Designing a minibinder against a Pseudomonadota transposase

The target is a transposase from Pseudomonadota, possibly a single domain of it: MSADFNPNDPFALMRQFWQNATPAGAQPFLPPLSEEEIDRRIAELRVVEGWLTMNLGALSLQIKTLEMQKAALAALKPKGDA

The starting binder has 78 residues: MSEEERKRIFVERFYRSNKRIYEGLIAGNDAGYKRPKEAAKNMSESIRRSMKSDYKAMMKSIKQDLKDLEEFRKDLLS

The two are predicted to dock like this:
Amino acid sequence: MSADFNPNDPFALMRQFWQNATPAGAQPFLPPLSEEEIDRRIAELRVVEGWLTMNLGALSLQIKTLEMQKAALAALKPKGDA
Amino acid sequence: MSEEERKRIFVERFYRSNKRIYEGLIAGNDAGYKRPKEAAKNMSESIRRSMKSDYKAMMKSIKQDLKDLEEFRKDLLS
Repeated sequence: MSADFNPNDPFALMRQFWQNATPAGAQPFLPPLSEEEIDRRIAELRVVEGWLTMNLGALSLQIKTLEMQKAALAALKPKGDA
Repeated sequence: MSEEERKRIFVERFYRSNKRIYEGLIAGNDAGYKRPKEAAKNMSESIRRSMKSDYKAMMKSIKQDLKDLEEFRKDLLS
């Protein structure tokens, strides 16, 4: 009881450190960051990363499509004099 | 073939080609979101909300461009 600094739990400071480094709004009730939990979070973020990469490709194709439309509009413009 | 008919054929081919591209983008974005959406169910609400917002914005942008293409076709053929 008097050893309230918890010398038998060296991870107490680690949990405090992770809680302080976590972005605002992150859940603080979960502190043991096991290797398995970290690996799972990495794998989930890898899936989100792939989704964002797909989004970039879709944006590029949409831009190219608008560029082709712009060229087609220029080709359809009348010479102008009537 | 008349000049007016040549213009109509060109506009229809241009419309059909670009419509197919937009439809492919819509289908590809919709299908490509399914797996990341499922994987994100246990992630933070902030990440899930950001992904959903990106998906919705992209779909809205592509669908608006398709709508503008349809209006452009009508104007050229009128």

All structures and mutation effects described here are computed predictions, not measurements.

The first candidate makes three binder mutations: M43N in the loop, and I47W and Y55F in helix 2. The starting design has no reliable placement on the target, so the old residues have no known contacts. The candidate ranks lower and is dropped. It cannot be placed reliably either, so contacts do not explain the decline.

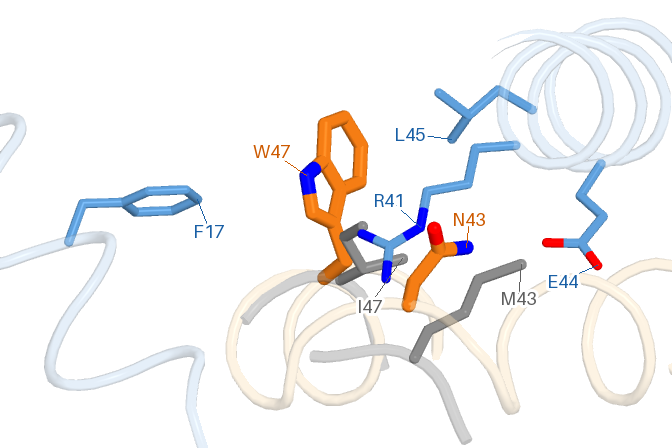
Binder mutations M43N and I47W, with old side chains in gray, new ones in orange, and target F17, R41, E44 and L45 in blue. Dashes in these pictures mark polar contacts in a single prediction; only those that persist from model to model count as bonds in the text.

The second candidate, also made from the start, pairs M43N with F14Q in helix 1, again without known contacts. Computed binding stays about level. Trading two hydrophobic side chains for amides leaves the placement uncertain, and neither is kept.

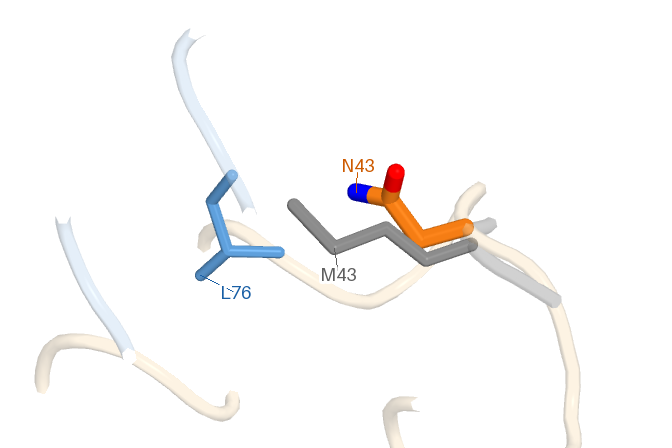
Binder mutation M43N, shown with target L76.

The third candidate puts S61T and L76K into helix 2 of the still unplaced starting binder. It ranks about the same. Binder T61 makes a backbone hydrogen bond to target Q62, while binder K76 finds no lasting partner. The start remains the best design so far.

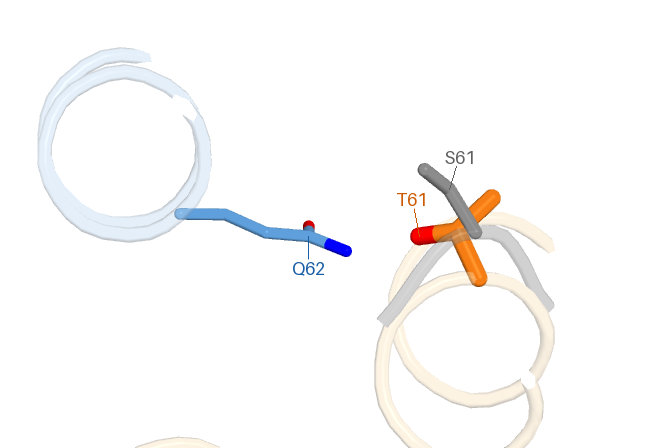
Binder mutation S61T, shown with target Q62.

The fourth candidate combines Y33F in helix 1, which removes a hydroxyl, with M51Q in helix 2, which adds polarity. Neither old residue has an established partner. The pair is computed to be unfavorable and is discarded. With no dependable arrangement of the two chains, the cause stays open.

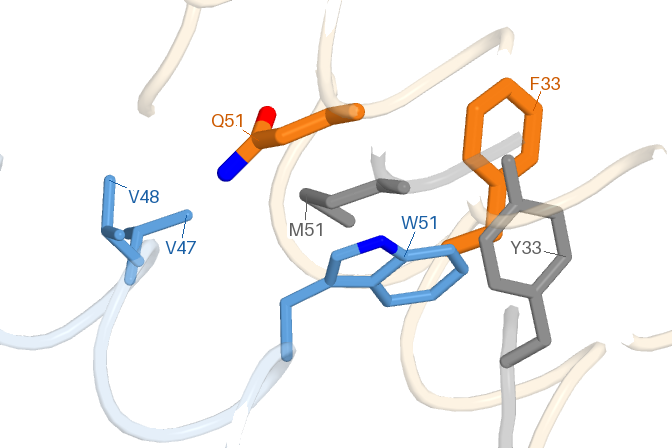
Binder mutations M51Q and Y33F, shown with target V47, V48 and W51.

The fifth candidate makes N29Y in helix 1 and F72M in helix 2, where the starting contacts are likewise unknown. Computed binding goes up sharply, and this becomes the best design so far. The binder now has a defined position. Its Y29 lies against target W51, M54, N55 and A58 and hydrogen-bonds to that N55, while its M72 meets target Q69 and L73. Tyrosine plausibly suits its patch because the ring covers nonpolar surface while the hydroxyl can pair with an amide. The mutations arrive together, however, so neither can take sole credit.

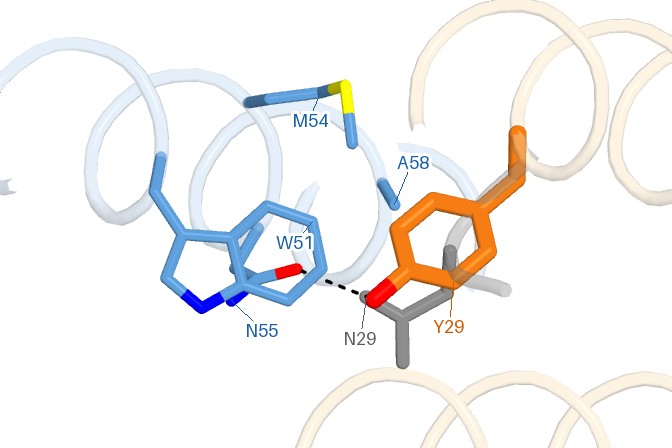
Binder mutation N29Y, shown with target W51, M54, N55 and A58.

The sixth candidate adds I21L in helix 1, N42S in the loop and L66K in helix 2. Binder I21 rests on target L61, whereas binder N42 and L66 have no consistent target contact. The candidate ranks higher, and all three mutations carry forward. Binder L21 only grazes target T65, binder S42 grazes target E44, and binder K66 still lacks a partner. Elsewhere, target Q69 gains packing from binder N18 and loses it from binder M72. The benefit may come from a small resettling of the interface, since the mutated residues' own contacts explain little.

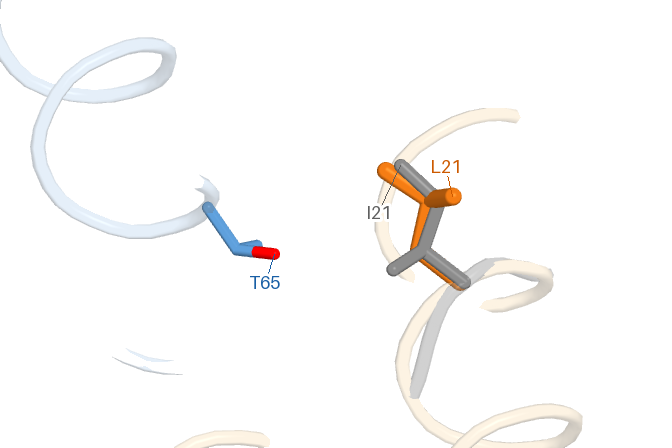
Binder mutation I21L, shown with target T65.

The seventh candidate makes F14L in helix 1, where the phenylalanine sits against target Q69 and A72. Computed binding goes down, so F14 stays. The leucine reaches only target A72, and binder N18 moves its packing from target Q69 to T65. The broader aromatic ring probably fills this part of the interface better.

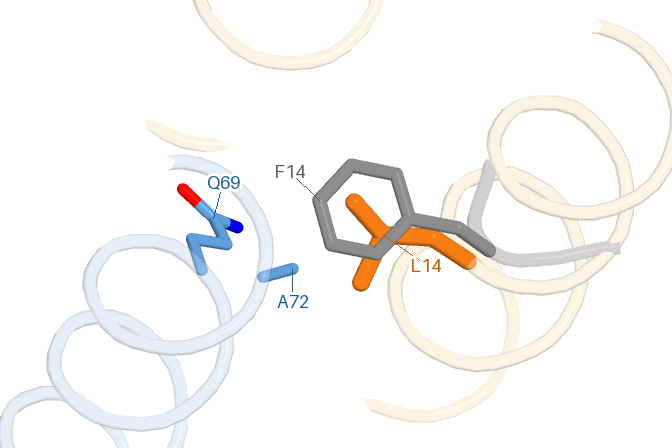
Binder mutation F14L, shown with target Q69 and A72.

The eighth candidate carries N18D and L21M in helix 1 and D65L in helix 2. Binder N18 packs against and hydrogen-bonds to target Q69, binder D65 does both with target Q62, and binder L21 brushes target T65. The ranking is essentially unchanged, and the mutations are not adopted. The new aspartate keeps a hydrogen bond to target Q69 and leans on T65, the methionine reaches target L61, and the leucine contacts target Q62 and L66 without the old hydrogen bond. Binder M58 also picks up target N55 and A58, while binder F14 loses target Q69. Added packing may roughly offset the lost interactions.

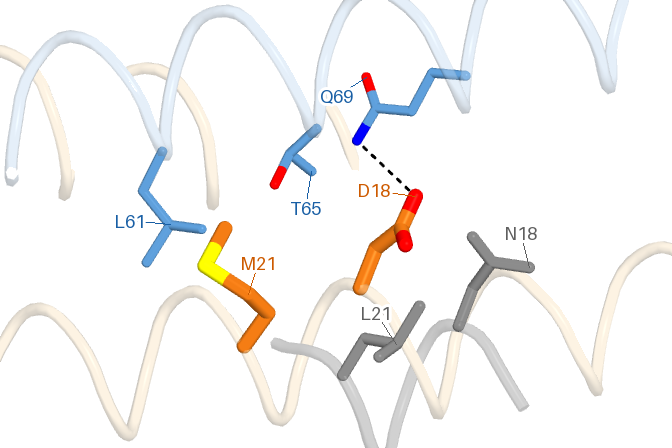
Binder mutations N18D and L21M, shown with target L61, T65 and Q69.

The ninth candidate shortens two helix 1 side chains with N18S and L25A. The asparagine hydrogen-bonds to target Q69, and the leucine nestles among target A58, L61 and Q62. This candidate ranks far lower and is dropped. The serine only skims target T65 and Q69, and the alanine retains just target L61. The binder shifts, bringing its M58 against target A58. Both replacements are probably too short to do the old jobs, though their shares of the loss cannot be separated.

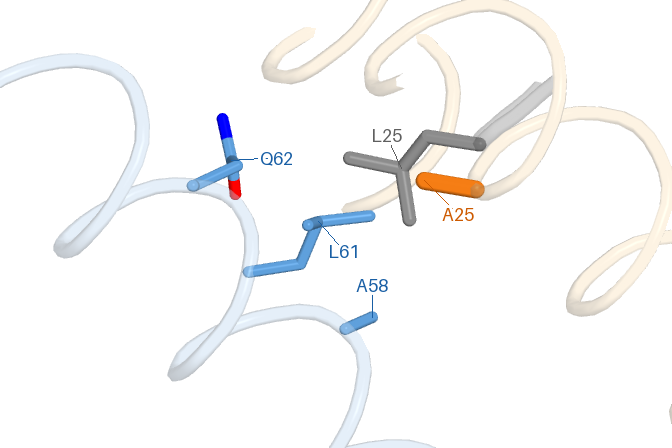
Binder mutation L25A, shown with target A58, L61 and Q62.

The tenth candidate makes S46Y in helix 2, at a serine with no regular target partner. The mutation is computed to be about neutral and is not kept. The tyrosine finds no stable contact either, which suggests that a large ring adds little unless it has a surface to settle on.

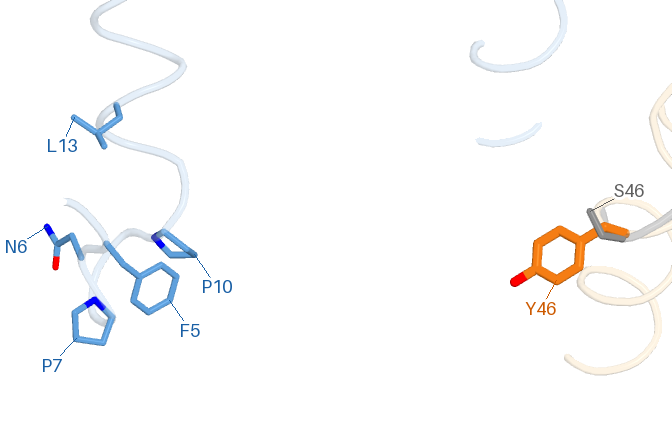
Binder mutation S46Y, shown with target F5, N6, P7, P10 and L13.

The eleventh candidate makes Y22R in helix 1. This tyrosine lies on target T65 and hydrogen-bonds to target Q69. Computed binding falls steeply, and the mutation is rejected. The binder can no longer be placed with confidence. Arginine can donate hydrogen bonds, but its flexible, charged side chain probably cannot reproduce a rigid ring that packs while holding a hydroxyl in position.

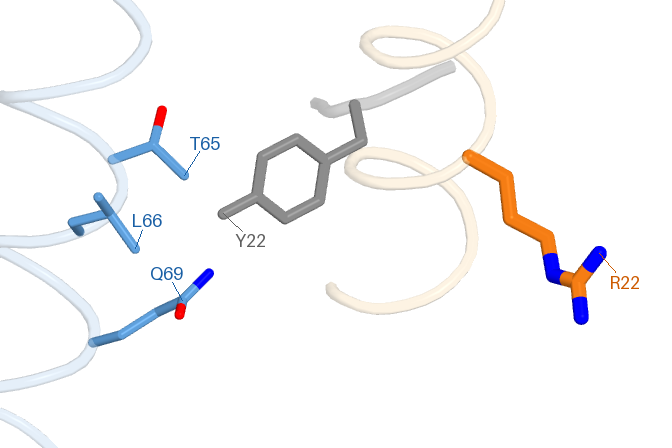
Binder mutation Y22R, shown with target T65, L66 and Q69.

The twelfth candidate makes Y22K, replacing the same partner of target T65 and Q69. It ranks far below the best design so far, so Y22 stays. Again no trustworthy arrangement emerges. Both replacements remove the ring and add positive charge, and either change could be responsible.

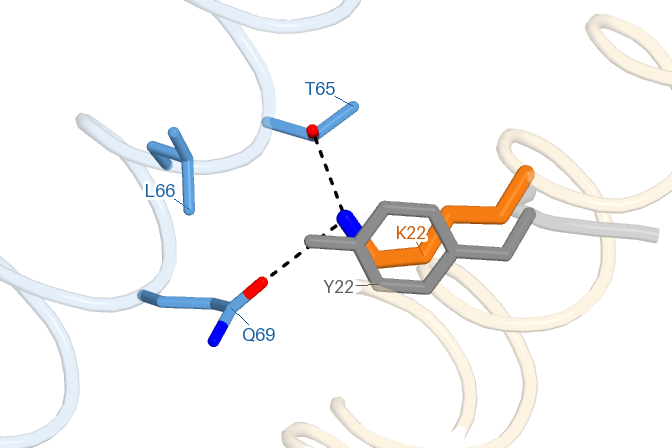
Binder mutation Y22K, shown with target T65, L66 and Q69.

The thirteenth candidate combines Y29S in helix 1 with M72I in helix 2. The tyrosine covers target W51, M54, N55 and A58, and the methionine touches target L73. The pair is computed to be strongly unfavorable and is discarded. The binder's position becomes uncertain. Serine is unlikely to span the tyrosine's patch, but the branched isoleucine may also fit poorly.

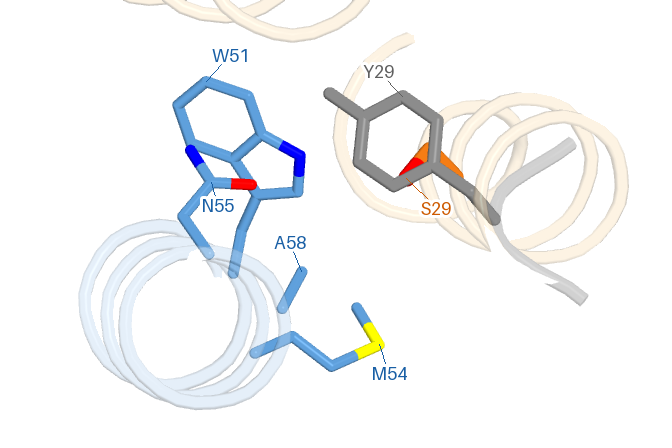
Binder mutation Y29S, shown with target W51, M54, N55 and A58.

The fourteenth candidate makes D54L and L69F in helix 2. Binder D54 packs against and hydrogen-bonds to target W51, while binder L69 lightly touches target Q69. Computed binding goes down by a large margin, and neither mutation is kept. No reliable complex remains to inspect. Leucine's side chain cannot accept a hydrogen bond from the tryptophan's ring NH, and phenylalanine may crowd its site, so either could contribute.

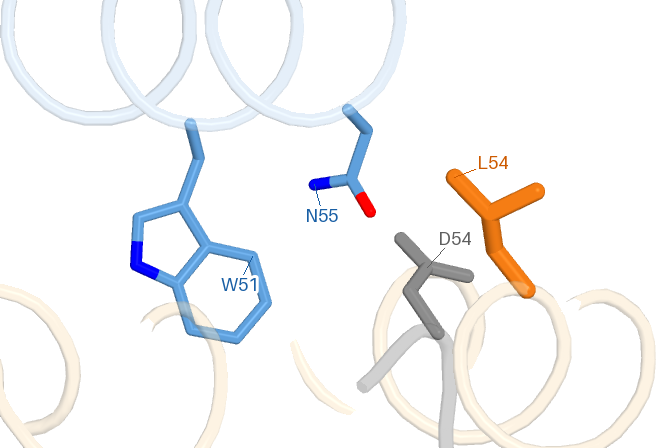
Binder mutation D54L, shown with target W51 and N55.

The fifteenth candidate introduces L21Y in helix 1 and S42Y in the loop. The old residues make only glancing contact, with target T65 and E44 respectively. It ranks much lower and is set aside. The binder loses its defined placement, perhaps because one or both sites lack room for a ring.

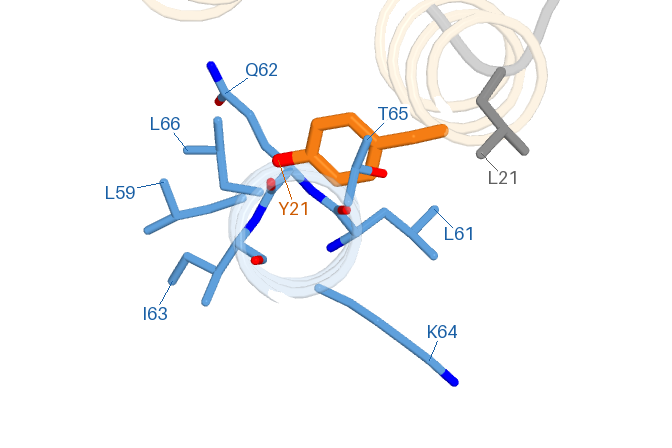
Binder mutation L21Y, shown with target residues including L61, Q62 and T65.

The sixteenth candidate joins F14L in helix 1 to L76F in helix 2. Binder F14 contacts target Q69 and A72, and binder L76 contacts target L73 and L76. Together the mutations are computed to be very unfavorable, and both are dropped. Binder L14 again keeps only target A72, while binder F76 retains both leucine partners. Farther away, binder Y29 loses target M54 and binder P36 loses target W51. Since F14L alone costs less, L76F seems to add harm in this pairing, possibly because its bulk loosens the opposite end of the interface.

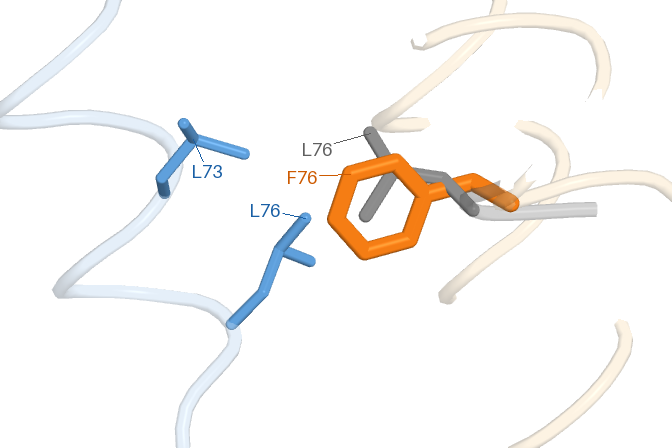
Binder mutation L76F, shown with target L73 and L76.

The seventeenth candidate makes P36Y in helix 1, where the proline rests on target W51. Computed binding goes up, and the mutation is kept. The tyrosine packs against target G50, W51 and M54 and hydrogen-bonds to the backbone of that glycine. Having no side chain, glycine leaves its backbone accessible and offers a shallow hollow, which the tyrosine probably exploits.

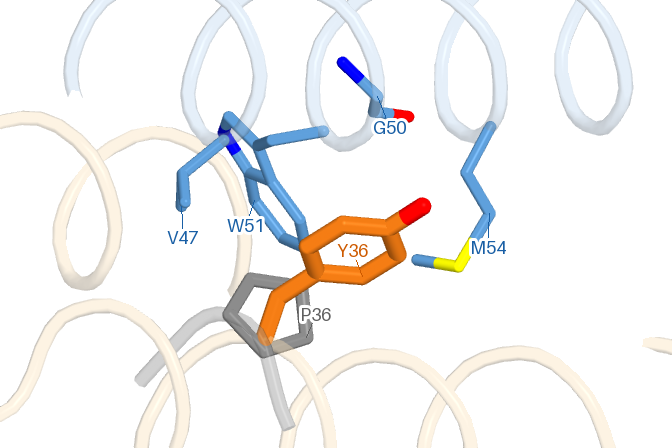
Binder mutation P36Y, shown with target V47, G50, W51 and M54.

This candidate is the best design overall. It carries I21L, N29Y, P36Y, N42S, L66K and F72M, ranks far higher than the start, and has a confidently predicted interface.

Its sequence is: MSEEERKRIFVERFYRSNKRLYEGLIAGYDAGYKRYKEAAKSMSESIRRSMKSDYKAMMKSIKQDKKDLEEMRKDLLS

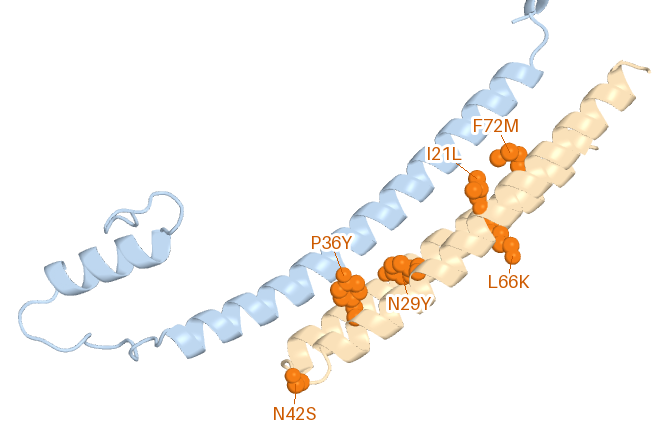
The whole final complex, with the target in pale blue, the binder in pale orange, and side chains that differ from the start as orange spheres.

The predictions favor a binder that follows the target's helical surface from E44 to L76. Around target W51, they favor tyrosines at binder positions 29 and 36, each combining broad packing with a hydrogen bond, although only Y36 is tested alone. Binder Y33, M51 and the hydrogen-bonding D54 also surround the tryptophan, while binder A39 and M43 cover target V47.

In the middle, the favored design supplies polar partners: binder N18 and Y22 for target Q69, and binder S61 and D65 for target Q62. Beside them, binder L25 provides hydrophobic bulk against target A58 and L61. At the far end, target A72, L73 and L76 are met by nonpolar binder residues F10, F14, M72 and L76, with phenylalanine preferred to leucine at position 14.

The predictions argue against arginine or lysine at binder position 22. Less directly, because the evidence comes from paired mutations, they discourage shrinking binder residues 18, 25 and 29, removing the hydrogen-bond acceptor at 54, and adding rings at 21, 42, 69 or 76. Extra bulk is expected to help where the target offers both room and a matching surface.